Mutations in a minibinder designed against the protease Prp

The target was the ribosomal processing cysteine protease Prp from an Erysipelotrichaceae bacterium.

Target sequence: MVQVVVVRDVDSIMIIKISGHANAGPKGSDLVCASISSIATGALNALDAAYPEDVELSLTEIPDAVIEIKVLQNHQNLQALLRMLYIQIQTLAENQSKYITIKEV

Starting minibinder sequence: MKEHIKKLSEKYGVIIMQFENGLYSVFFRKNGRYNFIFLDLDDDELSEEEKVERLEEVAKKAAELKNQ

Structure prediction before any mutation:
């Protein structure tokens, strides 16, 4: 199971967290897990290339592995990239609720 | 498996994300770029020990790529 947490300030995306869950689950999640890994990696590279001073990008292990994108300095062009990432995640998650969840905060 | 993942991540300097049913992504950076290797060990015929061995092979490969 993939877990995505999106934290907003009004309409602005301020944090996106992506993690896995190690529980036994339904078979057939391999495509979702591979797809989210590719989407996340591409987004990290794009954000690092475009706005390295405006975001904090981290991969952490404690207690479990989490990819985190945190906004440090918000602006419209950064939000356009974050909305693209969100829409890619949302598209992947469509009709896939047994493999991926999105929590809006 | 969780203890094995922690040890492998520390040993090879990579981040191992575990999904359900023996699915993993090994994340690393090479020359400032984020990369990953996806690993499917969802096979009932593999023991946990065999899964750890294959996960270590991938973590080692990622570490070699990271250092190129």
């Amino acid at each position: 199971m993939v877990q995505v947490v999106v934290v907003r300030d009004v309409d602005s995306i301020m944090i996106i967290k992506i993690s896995g869950h190690a529980n036994a689950g339904p078979k057939g999640s391999d495509l979702v897990c591979a797809s989210i890994s590719s989407i996340a990696t591409g987004a990290l590279n794009a954000l690092d290339a475009a706005y390295p001073e405006d975001v904090e990008l981290s991969l952490t292990e404690i207690p479990d592995a989490v990819i985190e994108i945190k906004v440090l300095q918000n602006h419209q062009n950064l939000q356009a990239l974050l909305r693209m990432l969100y829409i890619q995640i949302q598209t992947l998650a469509e009709n896939q609720s047994k493999y991926i969840t999105i929590k809006e905060v | 498996m969780k203890e094995h993942i922690k040890k492998l991540s520390e040993k090879y300097g990579v981040i191992i994300m575990q999904f359900e049913n023996g699915l993993y992504s090994v994340f690393f950076r090479k020359n400032g770029r984020y990369n990953f290797i996806f690993l499917d060990l969802d096979d009932d015929e593999l023991s946990e020990e065999e899964k750890v061995e294959r996960l270590e092979e991938v973590a080692k490969k990622a570490a070699e790529l990271k250092n190129q």

Every structure and every verdict on binding here is a prediction drawn from a modeled interface, not a measurement.

1. The first round applied N21→L/Y34→K to the starting design, and the predicted effect was strongly negative. Leucine could not make the hydrogen bonds from binder N21 to the backbone of target G25 and P26. Lysine kept the contact with target L44 and the backbone hydrogen bond to target N45, but lost tyrosine's packing against target L57 and L59. Either change, or their combination, could have been responsible, and the starting design remained the current lead.

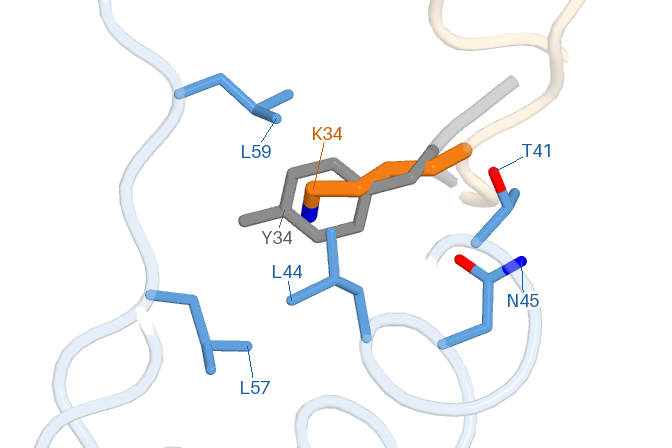
Close-up of Y34→K beside target T41, L44, N45, L57 and L59, with the old side chain in gray, the new one in orange and target residues in blue. In every panel, a dashed line is a polar contact in that particular model; only those that persist from model to model count as bonds in the text.

2. For M17→H/F19→Y/S25→H, the predicted effect was also strongly negative. The binder could not be placed reliably, so its new contacts were unknown. In the current lead, M17 lay against target residues including A65, V66 and I67, F19 against target V2, G20, C33 and I36, and S25 hydrogen-bonded to target S37. Added polarity at the largely nonpolar sites, or added bulk in place of serine, may have disrupted the fit.

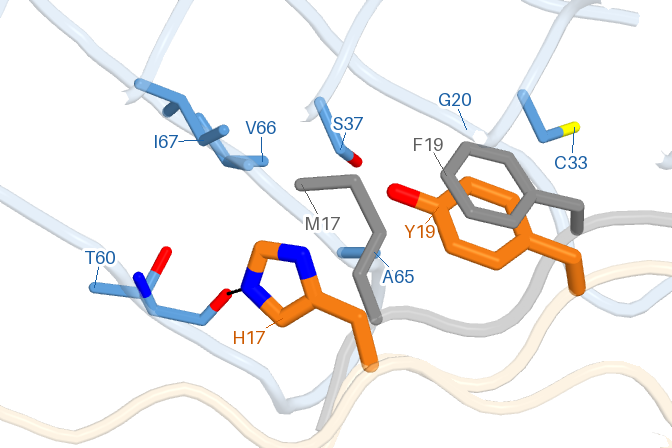
Close-up of M17→H/F19→Y with target G20, C33, S37, T60, A65, V66 and I67.

3. The pair V14→L/F27→H had a strongly negative predicted effect. Binder position 14, in a loop, only grazed target E61 with either side chain. On the second strand, F27 had rested against target S37, L59 and I67, whereas histidine retained only L59. A smaller, more polar ring on this mostly hydrophobic patch was the likelier cause, although it was not tested alone.

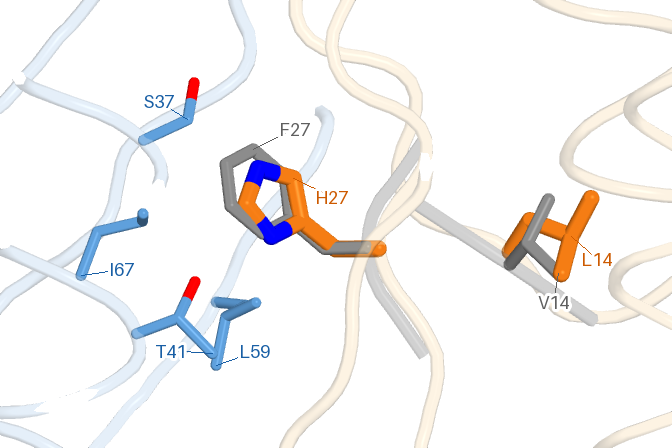
Close-up of F27→H/V14→L with target S37, T41, L59 and I67.

4. With L23→R/R29→H, the predicted effect was negative. Arginine at binder position 23 stayed against target D30 but formed no salt bridge with it, and it gave up leucine's contact with target S29. Histidine, shorter than arginine and mostly uncharged, lost the salt bridge from binder position 29 to target D48 and found no stable partner. Neither mutation was kept.

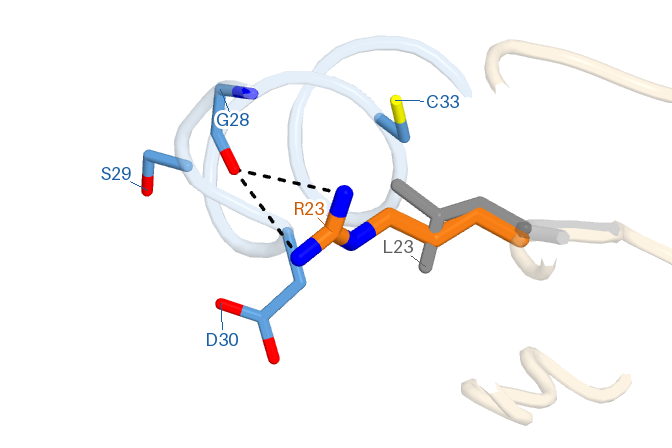
Close-up of L23→R with target G28, S29, D30 and C33.

5. The next round introduced K2→H/Y34→Q, whose predicted effect was neutral. On the binder's first helix, histidine replaced the salt bridge to target D64 with a hydrogen bond. Glutamine left the hydrophobic patch of target L44, L57 and L59 for target T41, while preserving the backbone hydrogen bond to target N45. The salt bridge from binder R29 to target D48 also disappeared. Neither that bridge nor the tyrosine ring therefore seemed essential, which cautioned against blaming their loss alone for rounds 1 and 4. The current lead was unchanged.

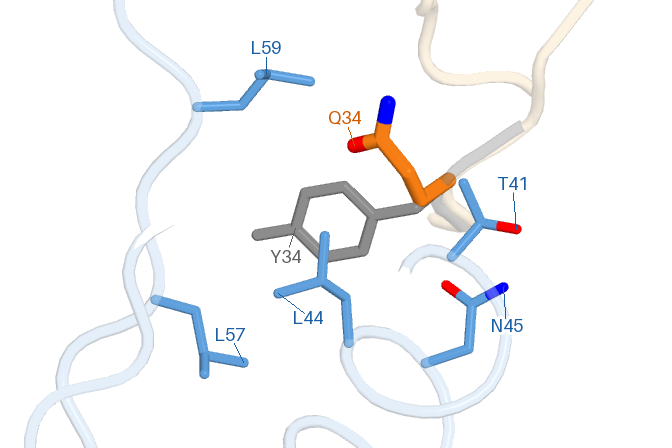
Close-up of Y34→Q with target T41, L44, N45, L57 and L59.

6. A negative predicted effect followed I15→Y/E20→Y/R33→Q. Binder E20 had hydrogen-bonded to target S29 and to the backbone of target M1 and H21. Tyrosine merely skimmed this region, and the neighboring binder N21 lost its bonds to target G25 and P26, suggesting that the large ring fitted poorly beside the target loop. Binder Y15 kept target L59 but not E61, and binder Q33 hardly reached target N45.

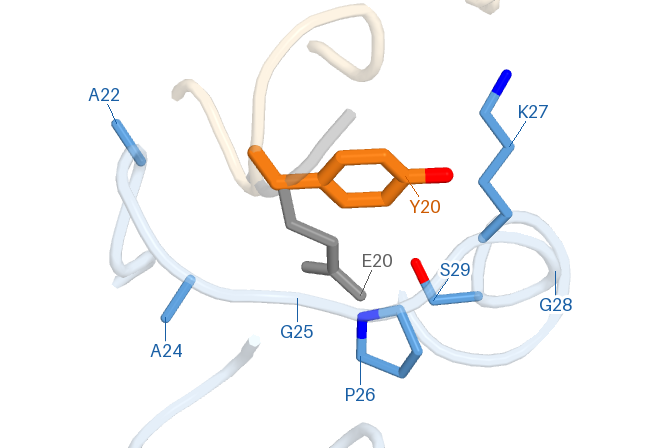
Close-up of E20→Y with target A22, A24, G25, P26, K27, G28 and S29.

7. When F19→V/R33→F was tried, the predicted effect was strongly negative. Phenylalanine at binder position 33 still lay against target N45. Valine gained a backbone hydrogen bond to target M1 and kept target C33, but no longer reached target V2, G20 or I36. Nearby, binder E20 lost its hydrogen bond to target S29, and binder N21 lost its bonds to the target loop. Valine was probably too short to fill the site.

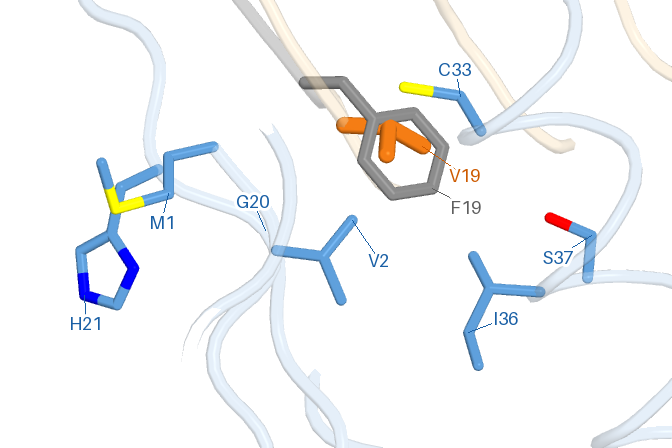
Close-up of F19→V with target M1, V2, G20, H21, C33, I36 and S37.

8. The combination F19→R/N21→F/D40→E was strongly negative in its predicted effect. No trustworthy binding arrangement emerged, leaving only the old contacts to reason from. Arginine would have brought a charge into the nonpolar site of binder F19, a plausible source of the loss. In addition, phenylalanine could not reproduce the side-chain hydrogen bonding of binder N21, and glutamate preserved the negative charge that binder D40 had held near target D30.

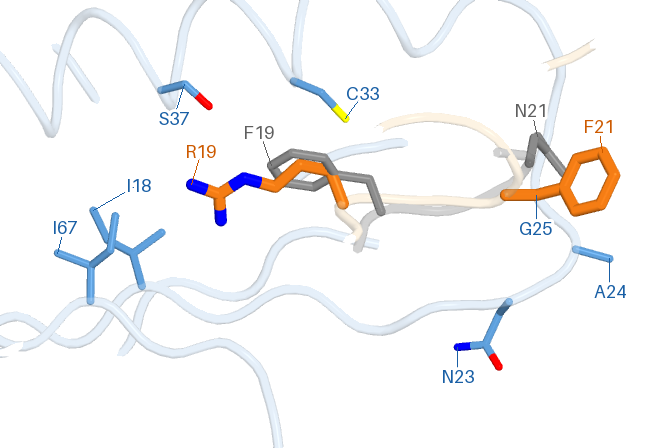
Close-up of F19→R/N21→F with target I18, N23, A24, G25, C33, S37 and I67.

9. For K2→R/R33→L, the predicted effect was positive. Arginine maintained the salt bridge to target D64, and leucine took over the contact with target N45 on the binder's third strand. Binder F27 and Y34 both gained contact with target T41, hinting that the sheet sat more closely against the target helix. Since the mutated residues kept the same partners, the contacts did not reveal which mattered more. Both were carried forward in the new current lead.

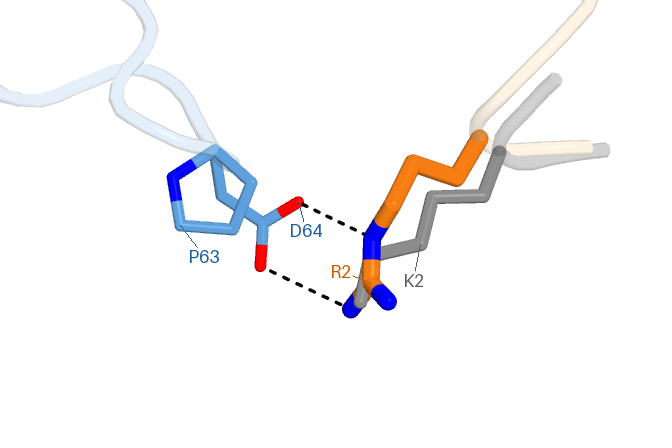
Close-up of K2→R with target P63 and D64.

10. Applied to this design, M17→L/Q18→E had a negative predicted effect. Branched leucine kept target A65 and I67 and gained E61, but lost methionine's contacts with target S19, G20 and V66. Glutamate made only slight contact with target A22, against which glutamine had rested. The backbone hydrogen bond to target H21 passed from binder E20 to F19. A small shift of the first strand may have contributed to the loss, and both mutations were discarded.

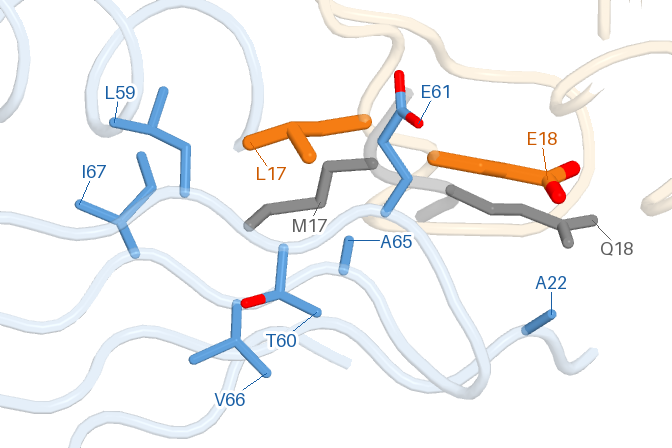
Close-up of M17→L/Q18→E with target A22, L59, T60, E61, A65, V66 and I67.

11. The predicted effect of E20→S/N21→K/L23→M was positive. Serine hydrogen-bonded to the backbone of target M1 and A24, while methionine added target C33 to leucine's contacts with target S29 and D30. Lysine only brushed the target loop, so the hydrogen bonds of binder N21 proved dispensable here. Binder Q18 and F19 gained bonds to the backbone of target A22 and H21, respectively, and binder R2 to that of target P63, although F19 lost target G20 and I36. A small polar residue at position 20 may have eased pairing with the loop, but no mutation was isolated. All three entered the current lead.

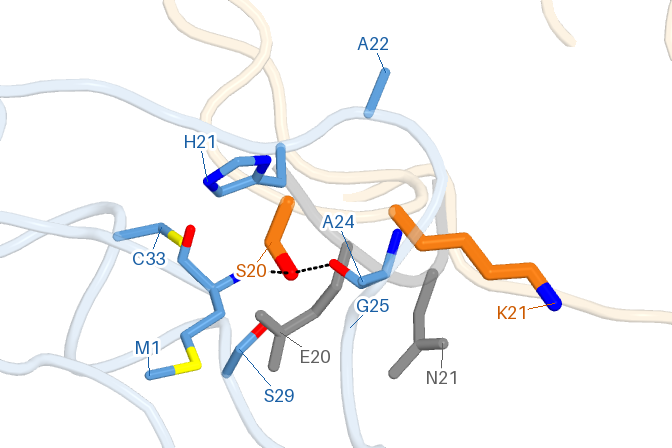
Close-up of E20→S/N21→K with target M1, H21, A22, A24, G25, S29 and C33.

12. With M17→L/M23→N, the predicted effect was essentially neutral. Leucine again contacted target E61, A65 and I67, giving up T60 and V66, and asparagine retained target D30 and C33 but not S29. Binder S20 lost its hydrogen bonds, while new ones linked the backbone of binder K21 to target A24 and that of binder D42 to target K27. These exchanges may have balanced out. Leucine at position 17 was thus tolerated in this setting, though the current lead stayed in place.

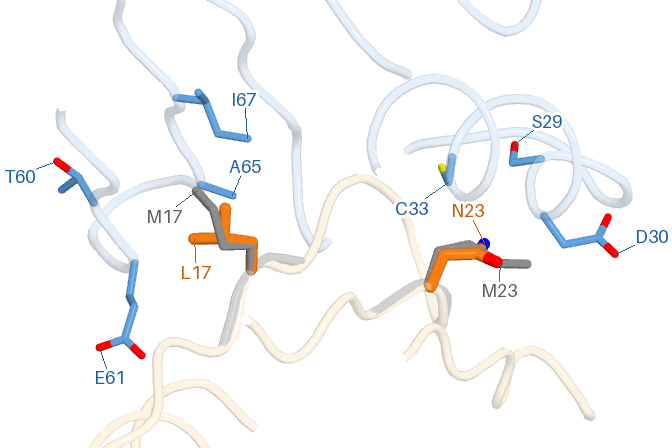
Close-up of M17→L/M23→N with target S29, D30, C33, T60, E61, A65 and I67.

13. Introducing R2→L/L33→Y/F36→Q produced a strongly negative predicted effect. Leucine lost both the salt bridge to target D64 and the hydrogen bond to the backbone of target P63. Binder Y33 still touched target N45. Binder F36 had covered target S37, S38 and T41, whereas glutamine hydrogen-bonded to S37 and T41 but lay closely against only T41. The new bonds apparently could not offset the combined loss of aromatic coverage and charge pairing.

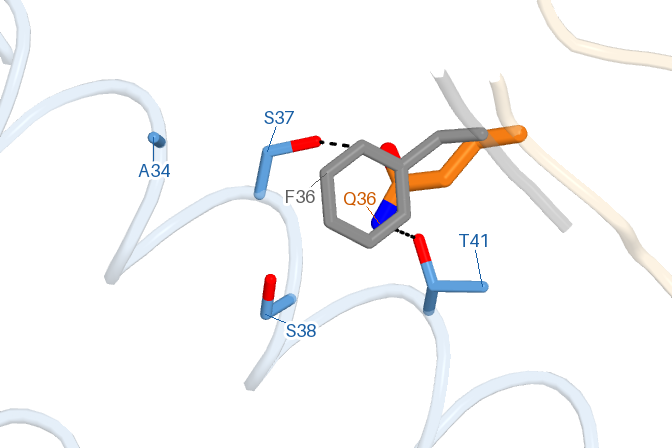
Close-up of F36→Q with target A34, S37, S38 and T41.

14. For R2→H/F19→Y/M23→L, the predicted effect was strongly negative. Histidine hydrogen-bonded to target P63 and D64 without a salt bridge, and leucine matched methionine's contacts. Tyrosine kept target V2 and C33, reached I36 and hydrogen-bonded to S37, but its backbone paired with target M1 instead of H21. Binder I16, Q18 and S20 lost hydrogen bonds to target E61, A22 and M1, respectively. Because H2 had been tolerated in round 5 and L23 was the original residue, the likeliest explanation was that the added hydroxyl displaced the first strand.

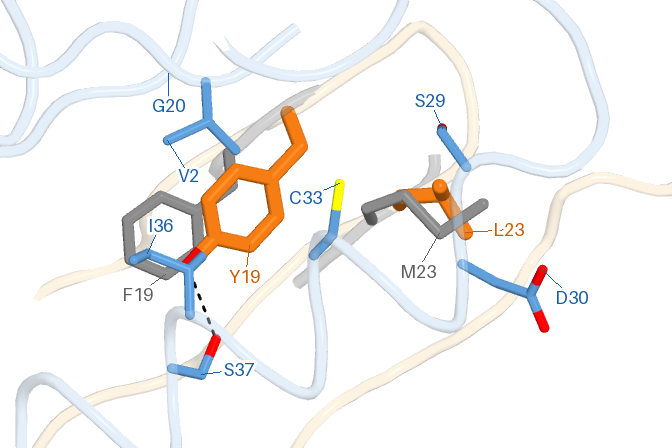
Close-up of F19→Y/M23→L with target V2, G20, S29, D30, C33, I36 and S37.

15. The mutations Q18→E/F19→M had a neutral predicted effect. Glutamate stayed against target A22 but lost the hydrogen bond to its backbone. Methionine preserved the packing against target V2 and C33 and formed backbone hydrogen bonds with target M1 and H21. Considered alongside valine, arginine and tyrosine, this suggested that binder position 19 needed a sizable nonpolar side chain, though not necessarily a ring. The current lead was retained.

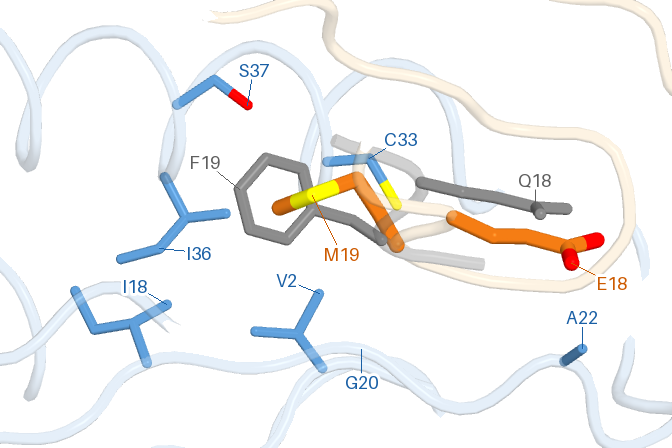
Close-up of F19→M/Q18→E with target V2, I18, G20, A22, C33, I36 and S37.

16. In the round with L33→E/F38→Q/D42→P, the predicted effect was negative. Glutamate drew away from target N45, and proline removed the salt bridge from binder position 42 to target K27. Glutamine kept target C33 and A34 and hydrogen-bonded to the backbone of A34, but lost phenylalanine's contact with target D30. Each mutation gave up an interaction, so the cost may have been shared.

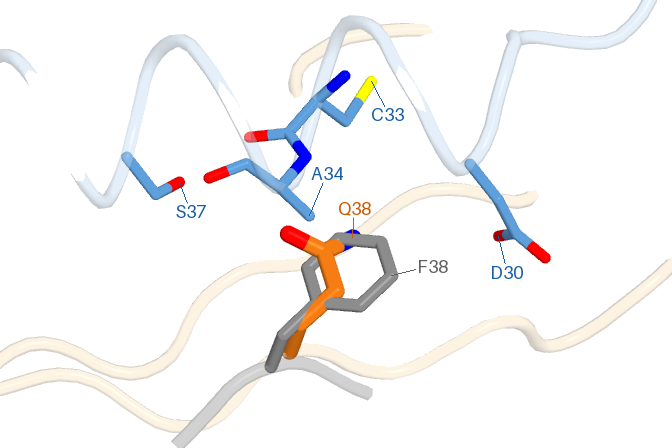
Close-up of F38→Q with target D30, C33, A34 and S37.

17. The pair K21→E/F38→N gave a strongly negative predicted effect. Binder position 21 had only marginal target contact before and after its charge reversal. Asparagine touched just A34 of the target D30, C33 and A34 surface formerly under the ring, and binder R2, I16 and Q18 lost hydrogen bonds elsewhere. Together with the milder loss for the longer glutamine, this suggested that coverage mattered at position 38, although the accompanying mutations differed.

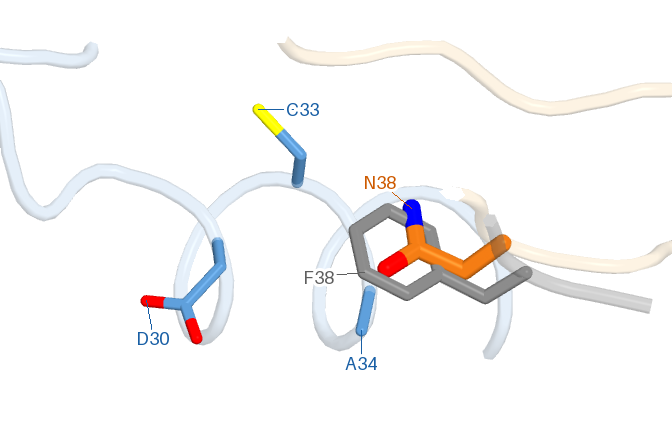
Close-up of F38→N with target D30, C33 and A34.

18. With R2→V/S25→H/F36→L, the predicted effect was strongly negative. Valine touched target I62 but lost P63 and D64. Leucine kept only target S37, leaving S38 and T41 uncovered. Histidine retained the hydrogen bond to target S37 and added contact with target C33, yet its bulk may have crowded the neighboring strand, where binder F19 lost target V2 and its backbone bond to target H21. As in round 13, the changes at positions 2 and 36 could not be separated.

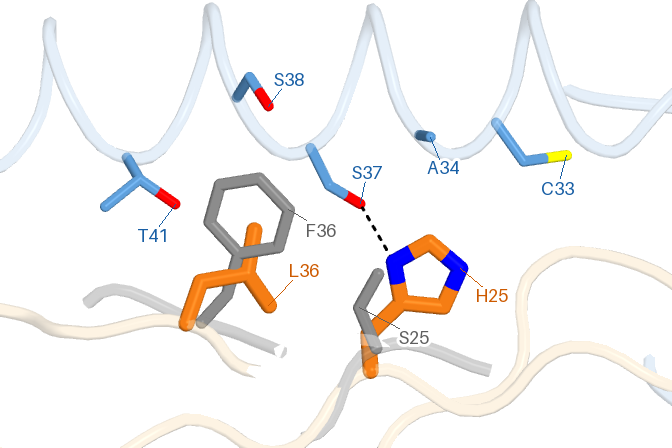
Close-up of F36→L/S25→H with target C33, A34, S37, S38 and T41.

The best design overall came from round 11 and carried K2→R/E20→S/N21→K/L23→M/R33→L. Its interface was modeled with confidence, and it was predicted to bind better than the starting design.

Final minibinder sequence: MREHIKKLSEKYGVIIMQFSKGMYSVFFRKNGLYNFIFLDLDDDELSEEEKVERLEEVAKKAAELKNQ

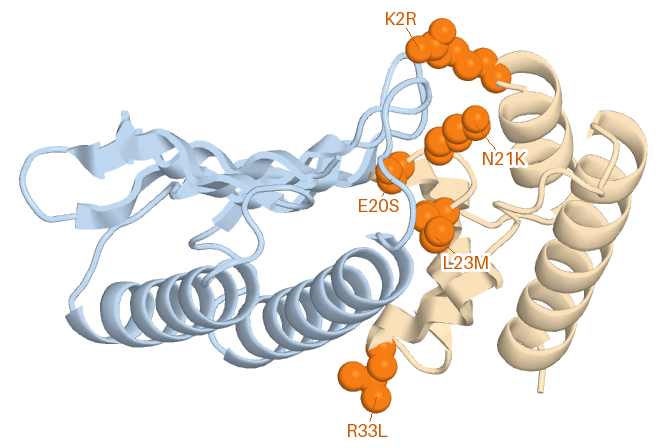
The whole final complex, with the target in pale blue, the binder in pale orange and side chains that differ from the start as orange spheres.

The predictions favored a binder sheet that laid nonpolar side chains across the target helix from S29 to N45 and the adjoining strands, although each preference was inferred from combined mutations. Binder position 19, against target V2 and C33, suited phenylalanine or methionine, whereas valine, arginine and tyrosine appeared only in much poorer designs. Phenylalanine was favored at binder position 27, against target S37 and L59; at 36, over target S37, S38 and T41; and at 38, over target D30, C33 and A34. Smaller or more polar replacements at these positions accompanied predicted losses even when they added hydrogen bonds.

Around this core, the predictions favored arginine at binder position 2 facing target D64, with histidine tolerated, and small hydrogen-bonding serines at 20 and 25, beside the target loop and target S37. They also favored keeping leucine at binder position 33 against target N45 and aspartate at 42 opposite target K27. Binder positions 17, 18, 23 and 34 accepted some substitutions, depending on context. The changes to avoid were shortening or adding polarity to the core side chains, placing bulky rings at 20 or 25, and putting an aliphatic residue at position 2.